The target was a Toprim domain-containing protein from a Micrarchaeota archaeon.

Target sequence: MQQSTKRGLGEKAKGDAPKRVAGKMHKGKLETLEKMFSSAESKVLLVEGKHDIAALRAVGVDARFVTANDTPERIAARLARTGESRVFLLLDFDREGLRKQQFFKAFLEEQGFSVETGFARKMRSLLGFTHAEEVERKYAVLKKKGELNGKNVR

Starting binder sequence: QSSVVELKSEEDLKEVLKLLDRAFDDSVSKKEKVKILKKLYKLQKSLGSRYVARAPKESDVESRENLVLDGYALKVVRRKDGTVLFNVYKDLDD

This is the structural model for those sequences.
Amino acid sequence: MQQSTKRGLGEKAKGDAPKRVAGKMHKGKLETLEKMFSSAESKVLLVEGKHDIAALRAVGVDARFVTANDTPERIAARLARTGESRVFLLLDFDREGLRKQQFFKAFLEEQGFSVETGFARKMRSLLGFTHAEEVERKYAVLKKKGELNGKNVR
Amino acid sequence: QSSVVELKSEEDLKEVLKLLDRAFDDSVSKKEKVKILKKLYKLQKSLGSRYVARAPKESDVESRENLVLDGYALKVVRRKDGTVLFNVYKDLDD
């Protein structure tokens, strides 16, 4: 008998995370995202375009939106008309989007705004989007995984 | 150059502070506030080429105030050292 080849060969157990743990992680992400989405009602969001707005509204982000489809001065004027000091940037996370974030943070702070970048970073950390218009699709995938895990647990 | 005015001259600061006080005074009529906003808009344009604003650090900010009225938006940042940054935007929609 060849005992030297395999000792403790529960190979099936090595590769699998428990489904209950995976389901708990997805449920926690969903709850956090849903709280973030509902919290946006009080926010002014600067986004790149109308497709971003559509995707964000589809997931329940009902904020005051301003698009970055204009000169910086006109964008600042539109932001100022909200009467709010605090502006949340929700731009893309590709190279161009990150460059825009750096520019608008500096520019709007010079204009006297309080600029927040953490809301978008947290949302990206939970959903993994690069382009803000992907939020609807990424959220739908996460919800579907949560439904499947819930069925399996039950 | 920045369109935002950082006020460091004592004479300029005194004039602007009087206008800002009245703009945010609840007893001042809306019509009078609009006149103040127009005056601040003109002052901003005449002063802007002489001053360069720096973005305020949040730790340096004492207060932020906003007034939106009749196609104007006024944004004011008061720093703890007594300096004031203001910006007046005119409605760009036709």

All structures and outcomes described here were computed, and none was confirmed by experiment.

The first step changed the binder's Glu58 to Tyr, Gly71 to Glu and Tyr89 to Lys. The modelled interface deteriorated sharply, leaving no reliable binding arrangement. Tyr89 had rested on the target's helical Ala76, Ala77 and Ala80 and hydrogen-bonded to Gln111. A flexible, charged lysine probably suited that nonpolar patch poorly, although the three effects could not be separated.

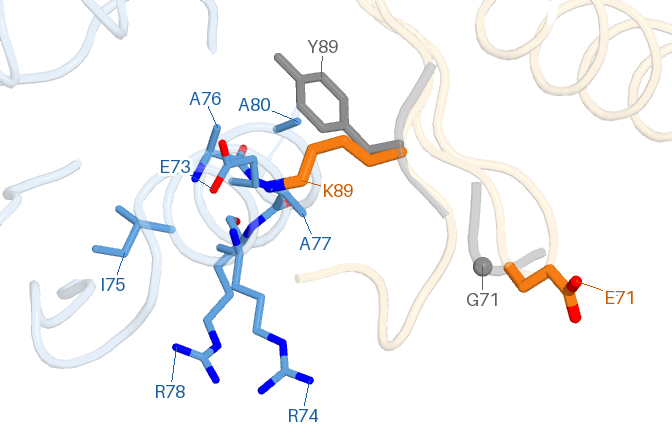
Tyr89 to Lys and Gly71 to Glu, overlaid on the earlier pose near target Ala76, Ala77 and Ala80, with old side chains gray, new ones orange and target residues blue. Each close-up shows one of several predicted models, with close polar atoms joined by dashes; the discussion ignores those that don't recur across predictions.

The second step, again from the starting design, combined Arg64 to Glu, Asn66 to Gln and Leu85 to Thr. It was computed to be strongly unfavorable, and the binder's placement became uncertain. From the binder's first strand, Arg64 had lain against the target's Ser85 and Ser114 and hydrogen-bonded to the Gly112 backbone, while Asn66 had bonded to Gly83 and Ser85. Glutamate could not have replaced arginine as a donor to a backbone carbonyl.

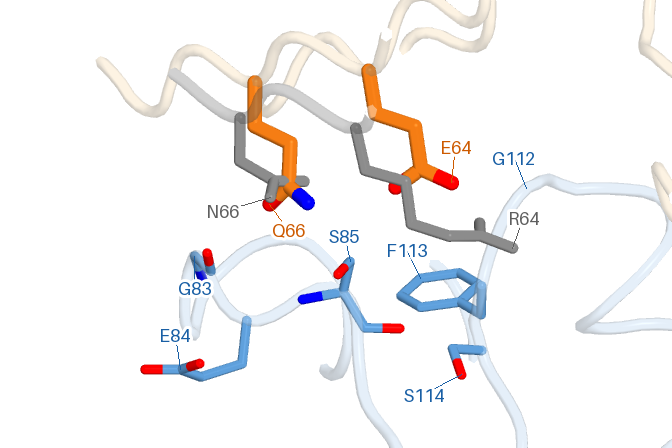
Asn66 to Gln and Arg64 to Glu beside target Gly83, Ser85, Gly112 and Ser114.

Arg64 to Ile, Ala73 to Ile and Val77 to Asn were expected to hurt badly, and gave no dependable complex. On the binder's second strand, Ala73 had met target Ala80, and Val77 had covered target Gly112. Added bulk at the former, polarity at the latter or the loss of arginine's hydrogen bond could each have been responsible.

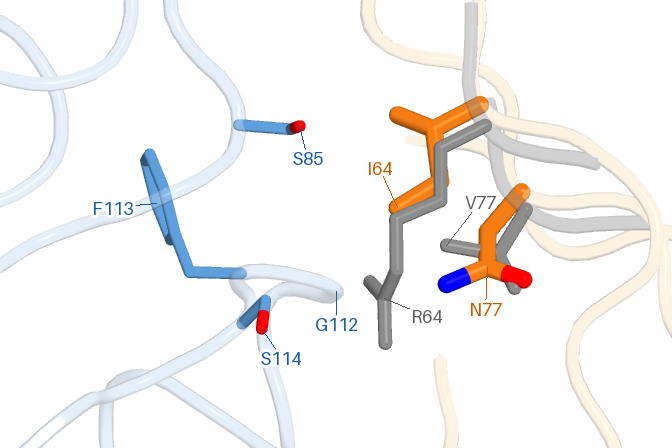
Arg64 to Ile and Val77 to Asn near target Ser85, Gly112 and Ser114.

With Val4 to Ala, Ala55 to Ser and Lys75 to Glu, the modelled interface again deteriorated so far that no trustworthy pose remained. The binder's Lys75 had lain across target Gly112 and Phe113 and hydrogen-bonded to the Glu84 backbone, where a carboxylate may have been unwelcome. Serine also added polarity where Ala55 had touched target Glu109 and Glu110.

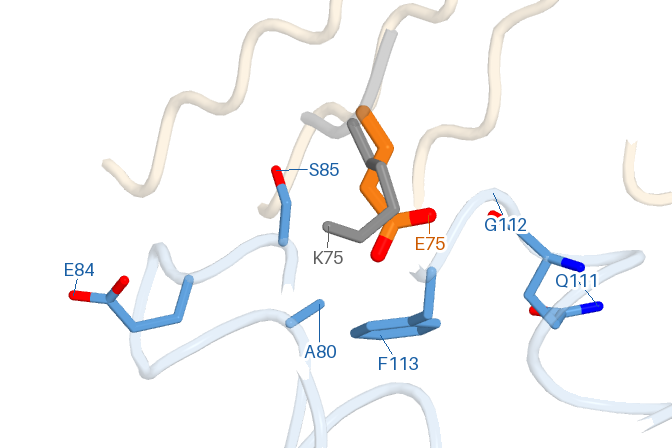
Lys75 to Glu, overlaid on the earlier pose near target Glu84, Gly112 and Phe113.

The next step joined Glu58 to Tyr, Tyr89 to Phe and Leu92 to Trp. The combination was computed to be very unfavorable, with no clear docking position. Phenylalanine retained the ring but lacked the hydroxyl for bonding to target Gln111. That loss may have mattered, but so may the larger side chains in the binder's loops, where Leu92 had leaned on target Arg74.

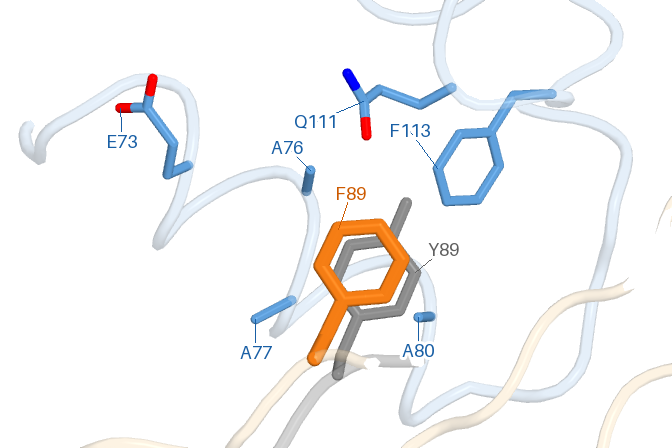
Tyr89 to Phe near target Ala76, Ala77, Ala80 and Gln111.

Val4 to Tyr with Asn66 to His was expected to hurt severely and left the complex poorly defined. The binder's Val4 had made no consistent contact, whereas Asn66 had sat against the target's Gly83 loop. A histidine ring may have been too large there, though the tyrosine could not be excluded as the cause.

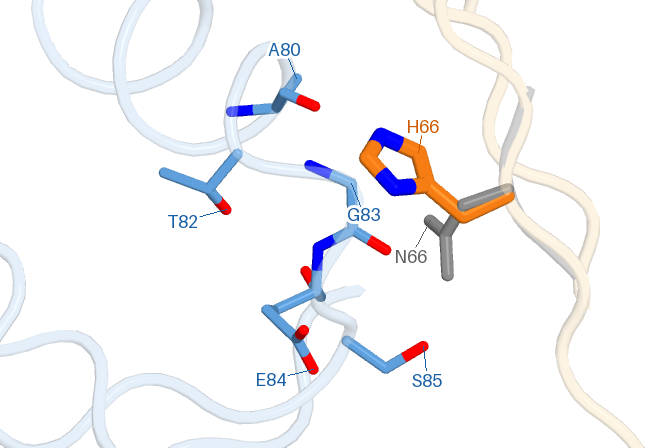
Asn66 to His, overlaid on the earlier pose near target Gly83, Glu84 and Ser85.

Ala73 to Val, Val77 to Ala and Leu85 to Ile made the modelled interface deteriorate greatly, again without a credible pose. All three substitutions stayed nonpolar, which pointed to shape as the difficulty. Valine may have crowded target Ala80, while alanine offered less cover for Gly112. The binder's Leu85 had only grazed the target.

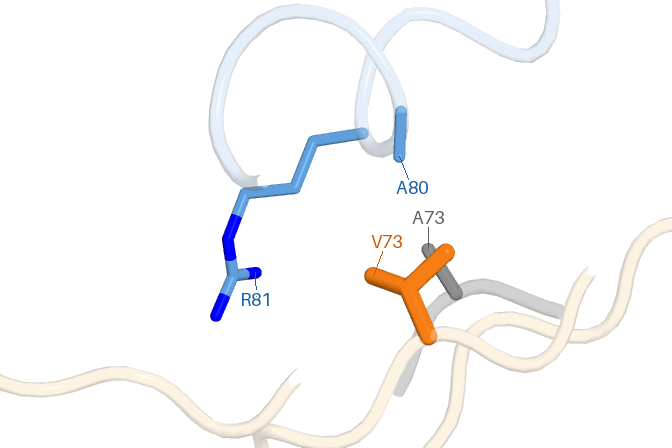
Ala73 to Val beside target Ala80 and Arg81.

Gly71 to Lys and Leu92 to Val were computed to be roughly neutral, so the starting design remained the current lead. Val92 kept the contact with target Arg74, suggesting that a smaller nonpolar group sufficed in this loop. Lys71 only brushed target Arg81, and the binder's Asp70 gained a backbone hydrogen bond to that arginine without evident benefit.

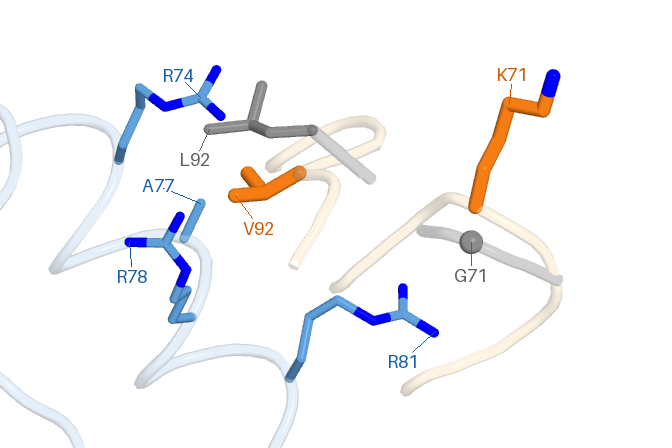
Leu92 to Val and Gly71 to Lys near target Arg74 and Arg81.

A step comprising Pro56 to Trp, Arg64 to Lys and Tyr89 to Ser was expected to hurt greatly, and the binder found no well-defined position. Serine was too small to span the target's alanine patch as tyrosine had. Lysine preserved the charge at binder position 64 but not the flat guanidinium group, and tryptophan added bulk where Pro56 had scarcely reached target Glu109.

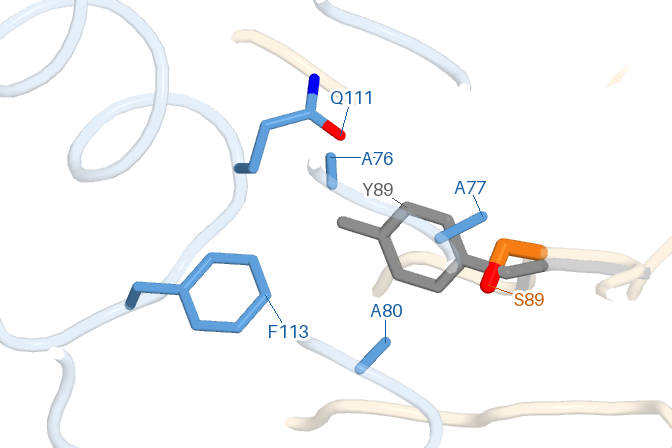
Tyr89 to Ser, overlaid on the earlier pose near target Ala76, Ala77, Ala80 and Gln111.

With Lys75 to Met, Arg79 to Leu and Thr83 to Ser, the modelled interface improved, and this variant became the current lead. Met75 gave up lysine's hydrogen bond to the target's Glu84 backbone, kept the contacts with Gly112 and Phe113, and added packing against Ser85. An uncharged chain was plausibly easier to bury there. Binder positions 79 and 83 made no lasting contact before or after, so methionine was the likeliest contributor, though it was not tested alone.

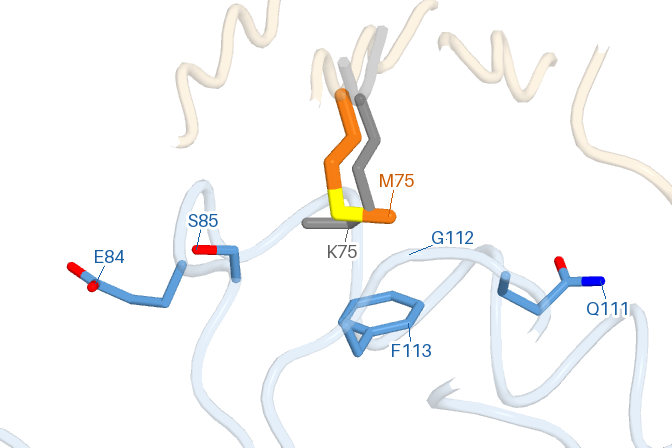
Lys75 to Met among target Glu84, Ser85, Gly112 and Phe113.

On this new background, Glu58 to Asp and Arg64 to Gln were computed to be strongly unfavorable. Gln64 hydrogen-bonded to target Ser85 and the Gly112 backbone but no longer packed against Ser114. Asp58 lost glutamate's faint contact with that same serine, and the binder's Met75 lost its packing on Ser85. The shorter side chains appeared to leave this part of the target less well covered.

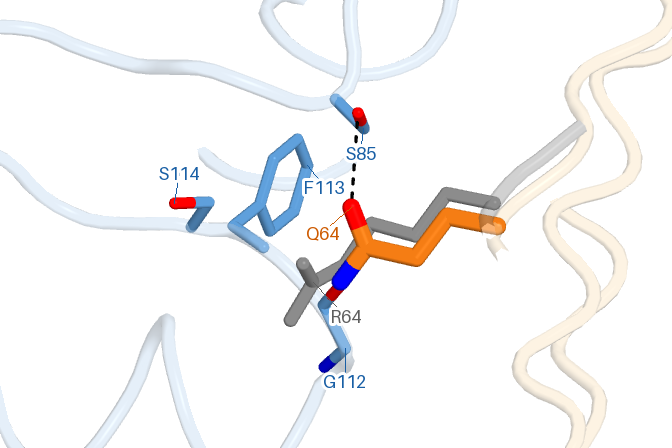
Arg64 to Gln near target Ser85, Gly112 and Ser114.

Arg64 to Asn with Ala73 to Gln was expected to hurt heavily relative to the current lead, and no convincing complex emerged. Asparagine lacked arginine's reach, while glutamine probably needed more room than alanine had occupied against target Ala80 and Arg81.

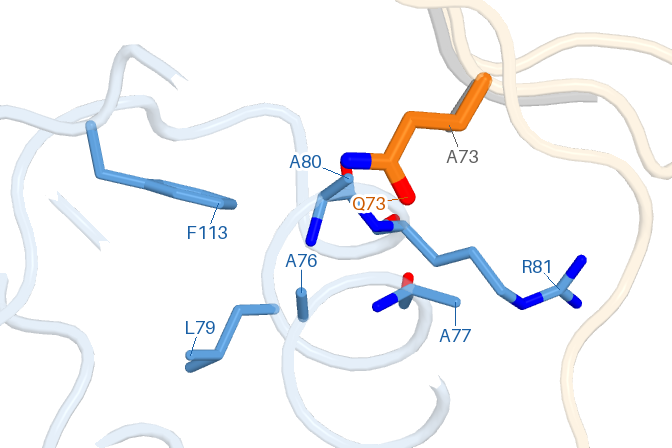
Ala73 to Gln, overlaid on the earlier pose near target Ala80 and Arg81.

After Ala55 to Tyr and Asn87 to Ser, the modelled interface deteriorated. Tyr55 touched target Glu110 but lost alanine's contact with Glu109, and Ser87, like the asparagine before it, hydrogen-bonded to target Gln111, in this case to its backbone. Elsewhere, the binder's Met75 gained contact with target Ala80 while Arg64 lost its packing on Ser85, suggesting a small shift in how the binder sat.

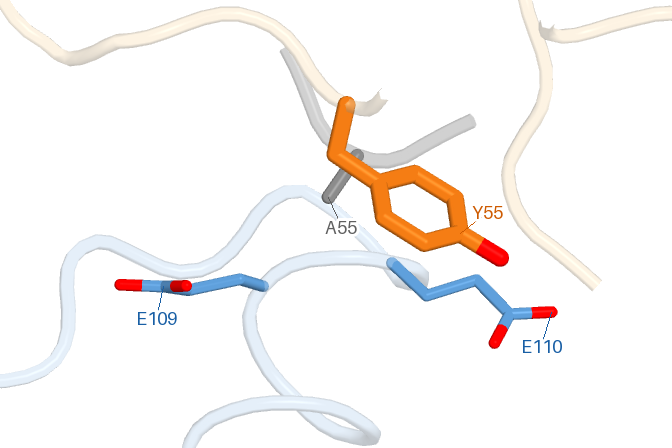
Ala55 to Tyr beside target Glu109 and Glu110.

Pro56 to Val and Asp93 to Gln were computed to be unfavorable. The neutral glutamine forfeited aspartate's salt bridge with target Arg74. Val56 stayed at the fringe of target Glu109, but neighboring Ala55 lost its contacts, perhaps because proline had held the loop in shape. The binder's Arg64 also lost its packing on target Ser85, and new contacts from Glu58 to Ser114 and from Met75 to Ala80 did not compensate.

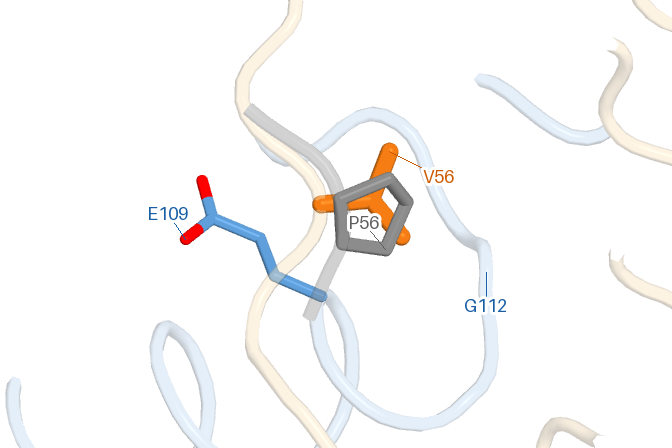
Pro56 to Val near target Glu109 and Gly112.

Val4 to Thr and Asn66 to Val were expected to help, and both were carried into the current lead. In the preceding lead, Val4 had packed against target Gln111, whereas the similarly sized threonine hydrogen-bonded to the Glu110 backbone. Asn66 had by then retained only its packing on target Gly83, and valine, which favors strands, covered both Gly83 and Ser85. Either substitution or both could have supplied the gain.

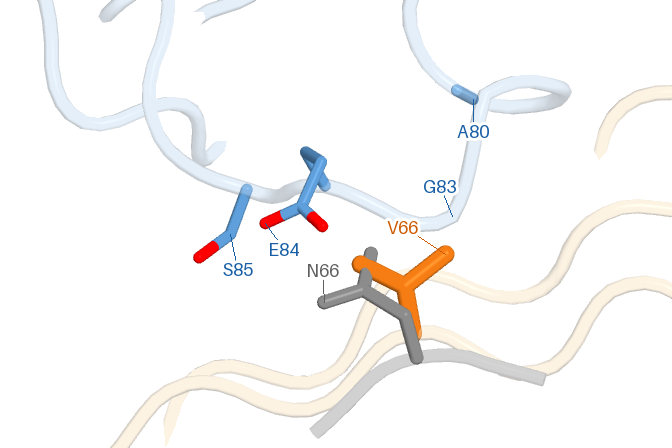
Asn66 to Val beside target Gly83, Glu84 and Ser85.

Val52 to Pro and Lys90 to Ala left the modelled interface essentially unchanged and were not kept. Neither binder position made steady contact with the target before or after, consistent with that outcome.

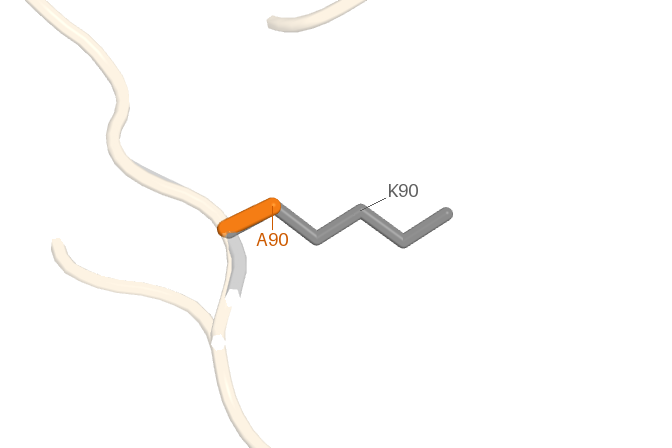
Lys90 to Ala, with no target residue close enough to be drawn.

The best design overall, predicted to be better than the start and to form a well-defined interface, carried Val4 to Thr, Asn66 to Val, Lys75 to Met, Arg79 to Leu and Thr83 to Ser.

Final binder sequence: QSSTVELKSEEDLKEVLKLLDRAFDDSVSKKEKVKILKKLYKLQKSLGSRYVARAPKESDVESREVLVLDGYALMVVRLKDGSVLFNVYKDLDD

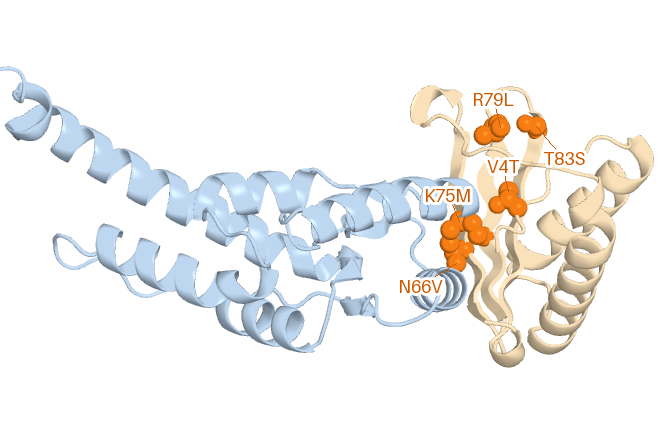
The final complex, with the target pale blue, the binder pale orange and side chains that differ from the start as orange spheres.

For this target, the predictions favored binder strands that closely covered the loops around Gly83 and Gly112 and the adjoining helix, although every inference rested on grouped substitutions. Nonpolar side chains of modest size suited the loops, with the binder's Val66, Met75 and Val77 lying over target Gly83, Ser85, Gly112 and Phe113. Against the helix, the favored residues were a small Ala73 and a broad Tyr89, which spanned the target's alanines and bonded to Gln111. Polar anchors completed the site: the binder's long Arg64 reached Ser114 and the Gly112 backbone, Thr4 and Asn87 bonded to the Glu110 and Gln111 backbones, and Asp91 paired with target Arg81.

The predictions disfavored every combination that replaced the binder's Arg64 or Tyr89, enlarged Ala73, or altered Val77 or the Ala55 and Pro56 loop. Those that placed an acid at position 75, a larger residue at 66 or a neutral one at 93 also fared poorly, whereas the substitutions tried together at 71 and 92, and at 52 and 90, made little computed difference.